Minibinder variants against a Cytophagales response regulator

Target, a response regulator from Cytophagales: MASDLSKKKILLAEDDGDDRQFFVDFLGDRTDIELLPSVTTGVEVIDYLSGISWPEALPNIIILDQNMPKMNGIETLRSIKSTTWFSRMEVVIYSTYVGRELIDEGRKLGAVLVKSKPVTKEGYNEMMDEILTVCGSISVG

Starting minibinder: QPTIEELLARFRRGELDQEELFMLARLIDRAASEGAEPGTLERYLRYKAGARRRLEELRAAQQ

Folding the sequences together gives this model.
């Protein structure tokens, strides 16, 4: 396909099964991204990343639910950014509720965006458009 | 964007599709996180449970 050379690989970490399914349902038809199989906790994010043997398989963008058991989104972000090999991946925090403290802490730790979880298919696609724009601006603009 | 009460009225009539059931559940979660009054929240959470069961039924019928 004409756009395959620059598809962004997206990893979702989300413990809610409906949220995982609708993420795929709402975004799965896009041709500008590749949705990797999702994981359900911050621990699983770290395990997944630690199991990757070559750079081409690393996600370009990781979307973290803030409210996950064992290891929440902020804790996971901190772990990713403290590991040199992982720290170049773009991280988005998303949450049912986004207050000032979450925005401030996420940005301080290096998240590119902190977003409210969308409600509709249109909202999910608008969020993805914003993510791709911000990540594109960082590399090329 | 419909309100929770608008969606609940339609839910009671069996009129919501899968995306609308998801929207109802998400809006209830948002209301819970924003500090909805306890009596209202208890009622909303029962409806959220119903919406999730209906989603499971609709997905099973499509599978």
């Amino acid at each position: 396909m004409a756009s395959d050379l620059s598809k962004k690989k997206i990893l979702l970490a989300e413990d809610d099964g409906d949220d995982r399914q609708f993420f795929v349902d709402f975004l799965g038809d896009r041709t500008d991204i590749e949705l990797l199989p999702s994981v359900t906790t911050g621990v699983e994010v770290i395990d997944y990343l630690s199991g990757i043997s070559w750079p081409e398989a690393l996600p370009n963008i990781i979307i973290l639910d803030q409210n996950m058991p064992k290891m929440n989104g902020i804790e996971t972000l901190r772990s990713i950014k403290s590991t040199t090999w992982f720290s170049r991946m773009e991280v988005v925090i998303y949450s049912t509720y986004v207050g000032r403290e979450l925005i401030d802490e996420g940005r301080k730790l290096g998240a590119v965006l902190v977003k409210s979880k969308p409600v509709t298919k249109e909202g999910y696609n608008e969020m993805m458009d914003e993510i791709l724009t911000v990540c594109g601006s960082i590399s090329v603009g | 964007q419909p309100t929770i009460e608008e969606l609940l009225a339609r839910f009671r009539r069996g009129e919501l599709d899968q995306e609308e059931l998801f929207m109802l559940a998400r809006l209830i979660d948002r209301a819970a996180s924003e500090g909805a009054e306890p009596g209202t929240l208890e009622r909303y959470l029962r409806y959220k449970a119903g919406a999730r069961r209906r989603l499971e039924e609709l997905r099973a019928a499509q599978q």

All complexes here are computed models, and the binding outcomes drawn from them are predictions rather than measurements.

1. R52K changes binder Arg52, a helix 3 residue that forms salt bridges with target Asp16 and Asp18. The variant is predicted to bind the target better and becomes the parent. Lys52 keeps both bridges, so the contacts alone do not explain the gain.

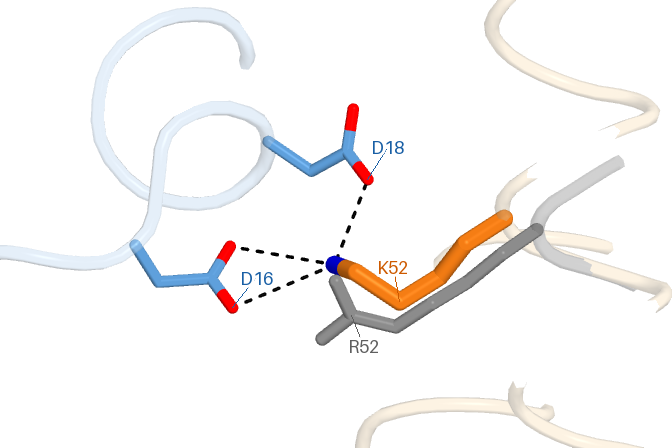
R52K beside target Asp16 and Asp18, with the old side chain in gray, the new one in orange and target residues in blue. The close-ups each come from a single predicted structure, whose polar contacts are dashed; only those that persist from model to model count as bonds in the text.

2. L55V shortens binder Leu55 in helix 3, which rests against target Phe22. Introducing it decreases predicted affinity, and the parent stays. Val55 still meets that ring, and binder Gln18 gains contact with it, but the smaller valine probably covers the aromatic surface less well.

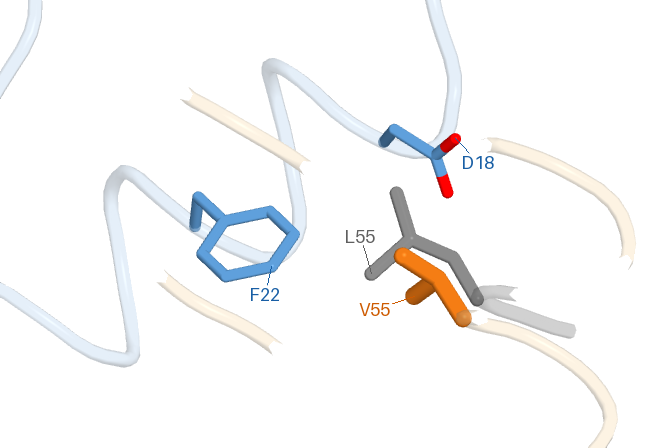
L55V with target Asp18 and Phe22.

3. F22H replaces the binder's Phe22, which sits in helix 2 against target Asp19, Phe22, Phe26 and Tyr124. The mutation sharply lowers predicted affinity and is dropped. No reliable bound arrangement emerges; a smaller, more polar ring likely suits this aromatic cluster poorly.

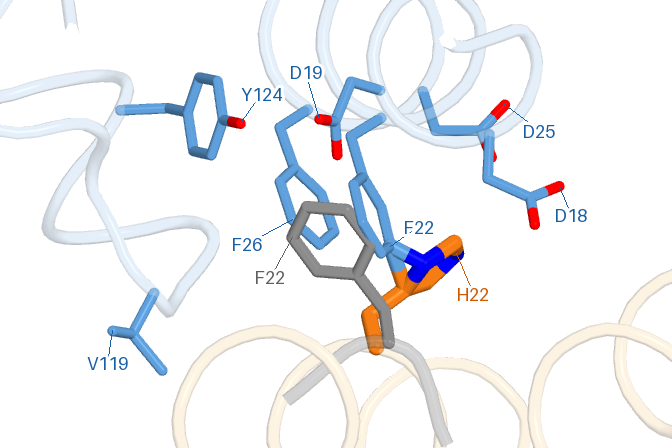
F22H among target Asp19, Phe22, Phe26 and Tyr124.

4. Q18L alters binder Gln18 in helix 2, which only grazes target Phe22. Relative to the parent, this design is a better binder in the model, and it is carried forward. Leu18 touches the ring just as lightly, while binder Ser33 gains contact with target Tyr97. A nonpolar neighbor may suit the ring better than an amide does.

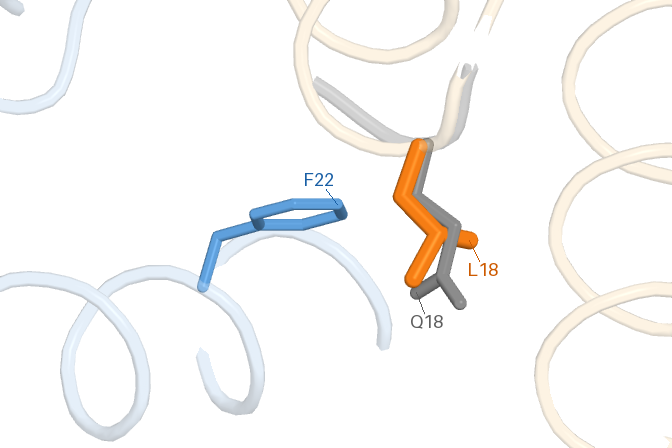
Q18L next to target Phe22.

5. E19I puts isoleucine in place of binder Glu19, a helix 2 residue lying against target Phe26. It is expected to weaken binding greatly, so Glu19 stays. Ile19 touches the same ring, leaving the loss unexplained by contacts. The missing charge or the stiffer, branched side chain could be responsible.

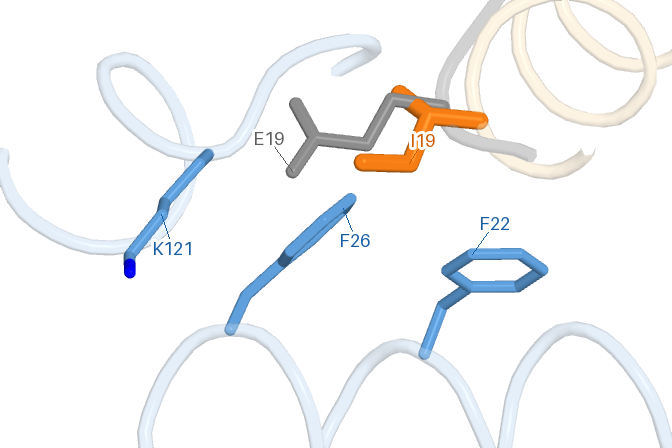
E19I with target Phe22, Phe26 and Lys121.

6. R26Q neutralizes binder Arg26 in helix 2. On the target, this arginine forms a salt bridge with Asp19, hydrogen bonds to Tyr124 and the Pro118 backbone, and lies against Val119 and the like-charged Lys117. The variant is predicted to bind worse and is set aside. Gln26 retains only the Val119 contact, suggesting that relief from repulsion cannot repay the lost interactions.

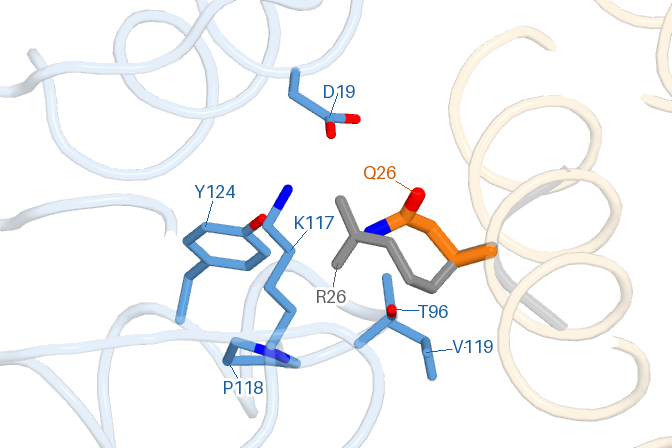
R26Q with target Asp19, Lys117, Pro118, Val119 and Tyr124.

7. R59A truncates binder Arg59 in helix 3, which lies along target Gln21 and Phe22 and pairs with target Asp25. Introducing it greatly decreases computed affinity, and the parent is kept. The model cannot place this design with confidence. A methyl group presumably supplies neither the packing nor a partner for the carboxylate.

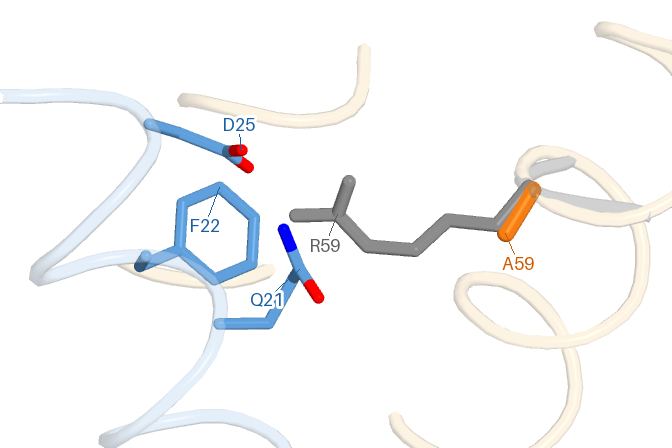
R59A laid onto the parent's pose, with target Gln21, Phe22 and Asp25.

8. R59E reverses the charge of the same binder arginine, the salt-bridge partner of target Asp25. This mutation steeply lowers predicted affinity and is discarded. Again there is no dependable pose. Glutamate would bring negative charge to an already acidic stretch of the target, where repulsion is likely.

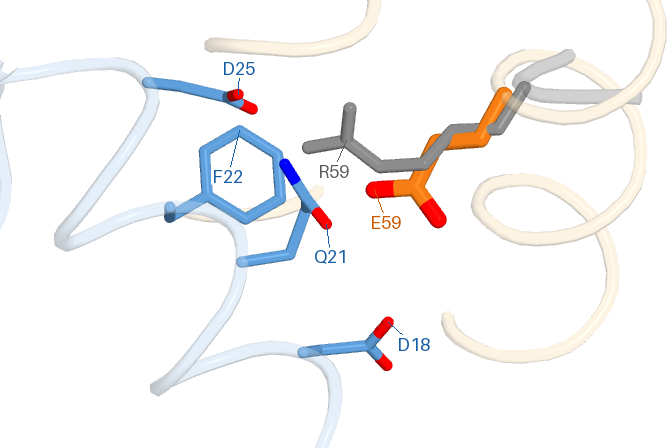
R59E laid onto the parent's pose, with target Asp18, Gln21, Phe22 and Asp25.

9. M23V exchanges binder Met23, which contacts target Val119 from helix 2, for valine. Relative to the parent, the design is predicted to be a much poorer binder, so Met23 remains. Val23 still reaches Val119, and the contacts show no clear cause. Methionine's length and flexibility may give a closer fit, and valine is also less favorable in helices.

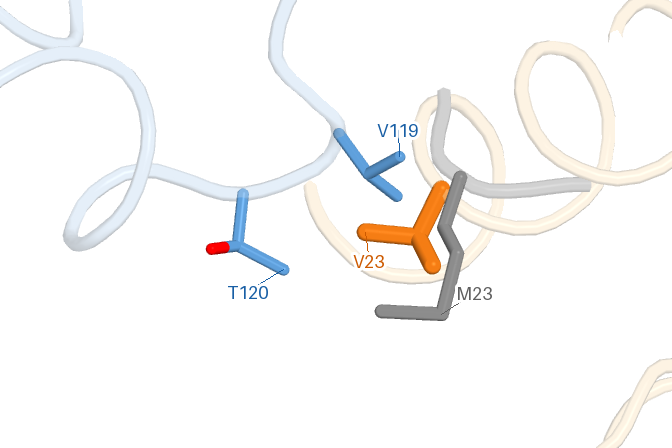
M23V beside target Val119 and Thr120.

10. L55I swaps binder Leu55, in contact with target Phe22, for its isomer. It is expected to improve binding, and this design becomes the parent. Ile55 touches target Asp18 as well as Phe22, while binder Phe22 loses contact with target Asp19. Since valine shares isoleucine's branching but fares worse, the gain probably needs both this shape and this size.

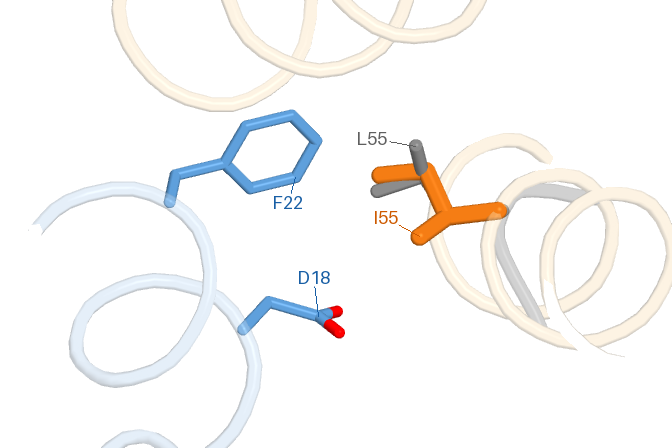
L55I with target Asp18 and Phe22.

11. R26K substitutes lysine for binder Arg26, which engages target Asp19, Lys117, Pro118, Val119 and Tyr124. The variant is predicted to bind about the same, and the parent is unchanged. Lys26 lacks the hydrogen bonds but keeps the Asp19 salt bridge and the Val119 contact, and binder Phe22 again touches target Asp19. Set beside R26Q, this suggests that a positive charge reaching Asp19 matters most here.

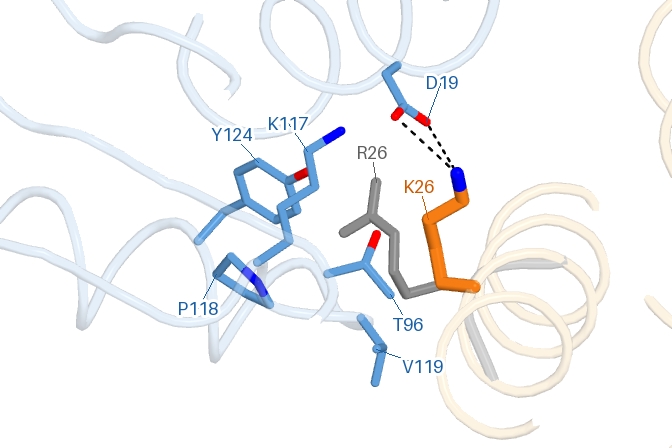
R26K with target Asp19, Lys117, Pro118, Val119 and Tyr124.

12. F22V removes the ring of binder Phe22, now nestled among target Phe22, Phe26, Val119 and Tyr124. Introducing it causes a large decrease in modeled affinity, and it is not kept. The design finds no convincing placement. With both histidine and valine faring badly, this site appears to need bulk and hydrophobicity together.

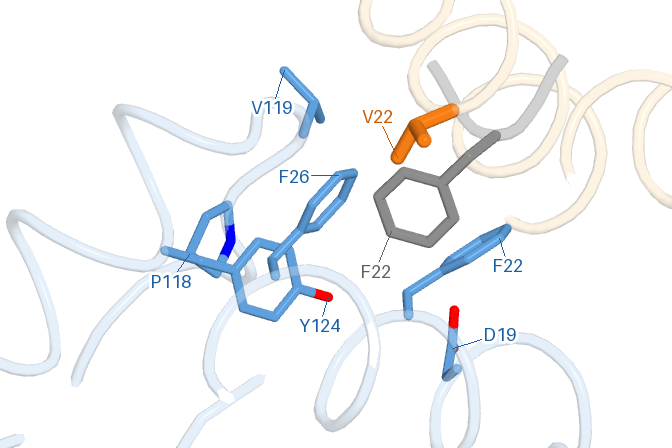
F22V among target Phe22, Phe26, Val119 and Tyr124.

13. R59W places an indole where binder Arg59 meets target Gln21, Phe22 and Asp25. The mutation lowers predicted affinity, so Arg59 stays. Trp59 lies against target Asp18, Gln21 and Phe22 and hydrogen bonds to Asp25, while binder Glu56 comes close to the like-charged target Asp18. Packing and a neutral hydrogen bond seem to replace part of arginine's contribution, making the loss milder than with alanine or glutamate.

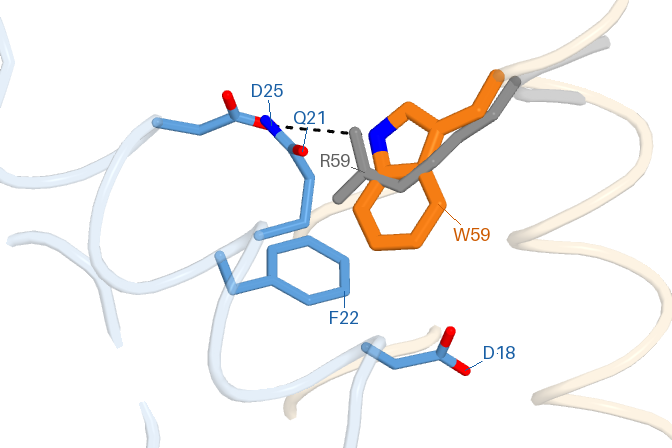
R59W with target Asp18, Gln21, Phe22 and Asp25.

14. E56R reverses the charge of binder Glu56, a helix 3 residue with no consistent target contact in the parent. The result is an equivalent binder by prediction and is not adopted. Arg56 does form a salt bridge with target Asp18. It may add little because binder Lys52 already pairs with that carboxylate.

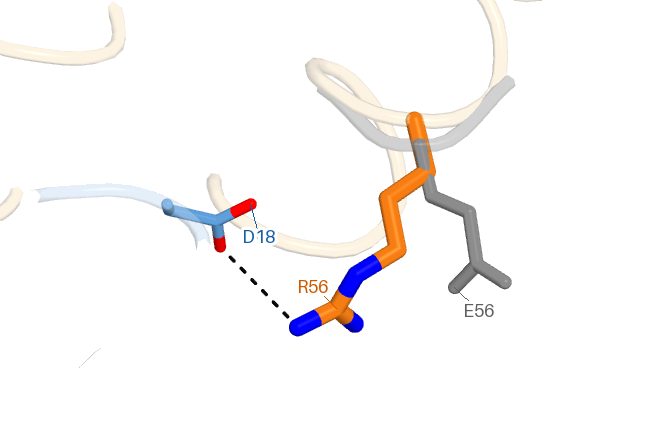
E56R near target Asp18.

15. Q1L changes binder Gln1, in the N-terminal loop, which has no lasting contact with the target. It is expected to leave binding as is, and the parent stands. Leu1 reaches target Val119, but a contact from a presumably mobile chain end may be worth little.

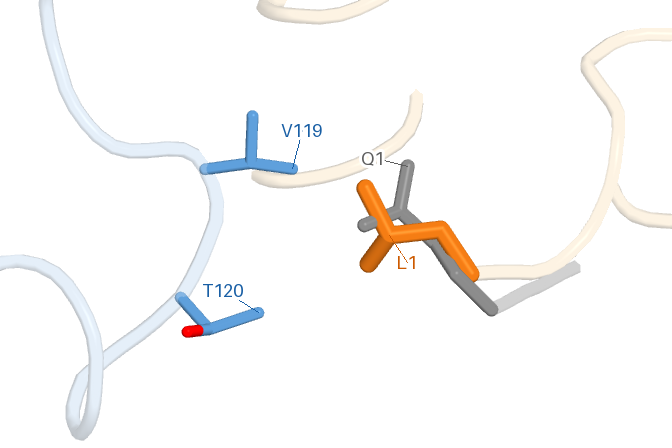
Q1L near target Val119 and Thr120.

16. I55R puts a charge at binder Ile55, which sits against target Asp18 and Phe22. The variant is predicted to bind far worse and is dropped. Arg55 still touches that ring and forms a salt bridge with Asp18, but binder Lys52 loses its bridge to target Asp16. The new pairing probably comes at the expense of both an existing one and a compact nonpolar fit.

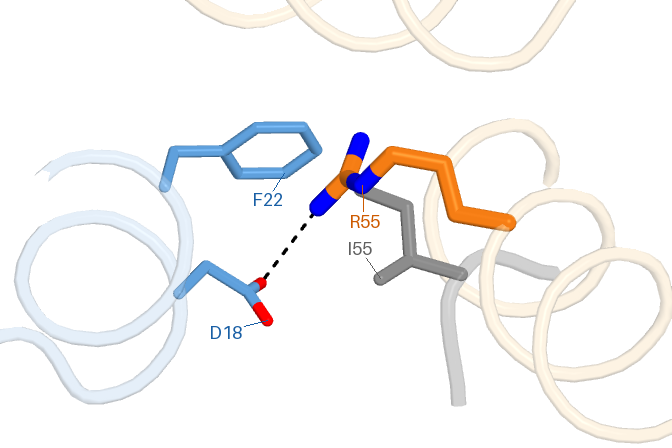
I55R with target Asp18 and Phe22.

17. I55Y sets an aromatic ring at the same binder position, facing target Asp18 and Phe22. Introducing it severely decreases computed affinity, so Ile55 is retained. The modeled complex is too uncertain to assign contacts. Tyrosine is plausibly too bulky for the space isoleucine fills.

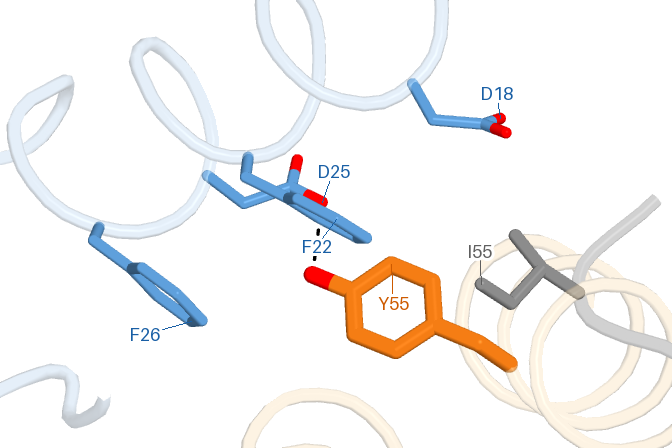
I55Y with target Asp18, Phe22, Asp25 and Phe26.

18. L18E replaces binder Leu18, now resting on target Phe22, with an acidic residue. The mutation lowers predicted affinity by a wide margin and is discarded. Glu18 still touches the ring, while binder Phe22 trades its contact with target Val119 for one with target Asp19. A carboxylate is likely costly to shield from water against an aromatic ring, consistent with leucine outperforming glutamine here.

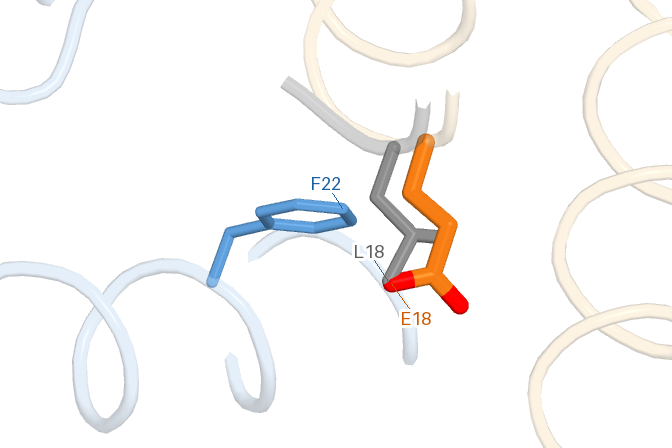
L18E next to target Phe22.

19. R59L puts an aliphatic side chain in place of binder Arg59, which contacts target Gln21, Phe22 and Asp25. It is expected to weaken binding greatly and is not carried forward. No trustworthy pose results. Leucine has nothing to offer Asp25, and the series suggests that this position needs a long hydrogen-bond donor, preferably a charged one.

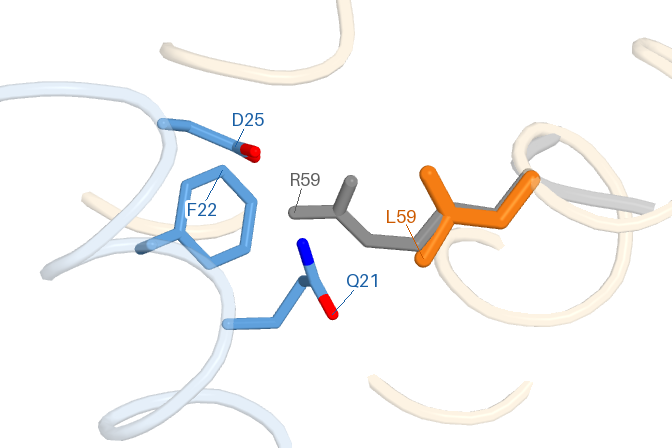
R59L laid onto the parent's pose, with target Gln21, Phe22 and Asp25.

The best design overall is design 10, which carries Q18L/R52K/L55I and is predicted to bind far better than the starting minibinder.

Its sequence: QPTIEELLARFRRGELDLEELFMLARLIDRAASEGAEPGTLERYLRYKAGAKRRIEELRAAQQ

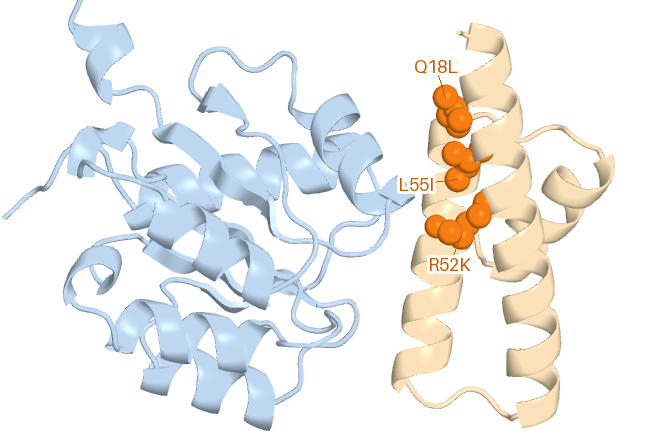
The whole final complex, with the target in pale blue, the binder in pale orange and the side chains of Q18L/R52K/L55I as orange spheres.

For this target, the predictions favor a hydrophobic center flanked by positive charges, presented by binder helices 2 and 3. At the center, binder Phe22 supplies a large nonpolar ring to target Phe22, Phe26, Val119 and Tyr124. Medium-sized aliphatic side chains, binder Leu18 and Ile55, suit the surface around target Phe22. Binder Met23 against target Val119 and binder Glu19 against target Phe26 also appear important, though each is compared with only one alternative.

The target's acidic residues are best met by binder Lys52 for Asp16 and Asp18, arginine or lysine at binder position 26 for Asp19, and binder Arg59 for Asp25.

In the binder, the predictions argue against shrinking Phe22 or making it polar, removing the positive charge at 26 or 59, placing an acid at 18, and using isoleucine at 19 or valine at 23. Position 55 disfavors the smaller, bulkier and charged replacements tried. Extra contacts from positions 1 and 56 bring no predicted gain.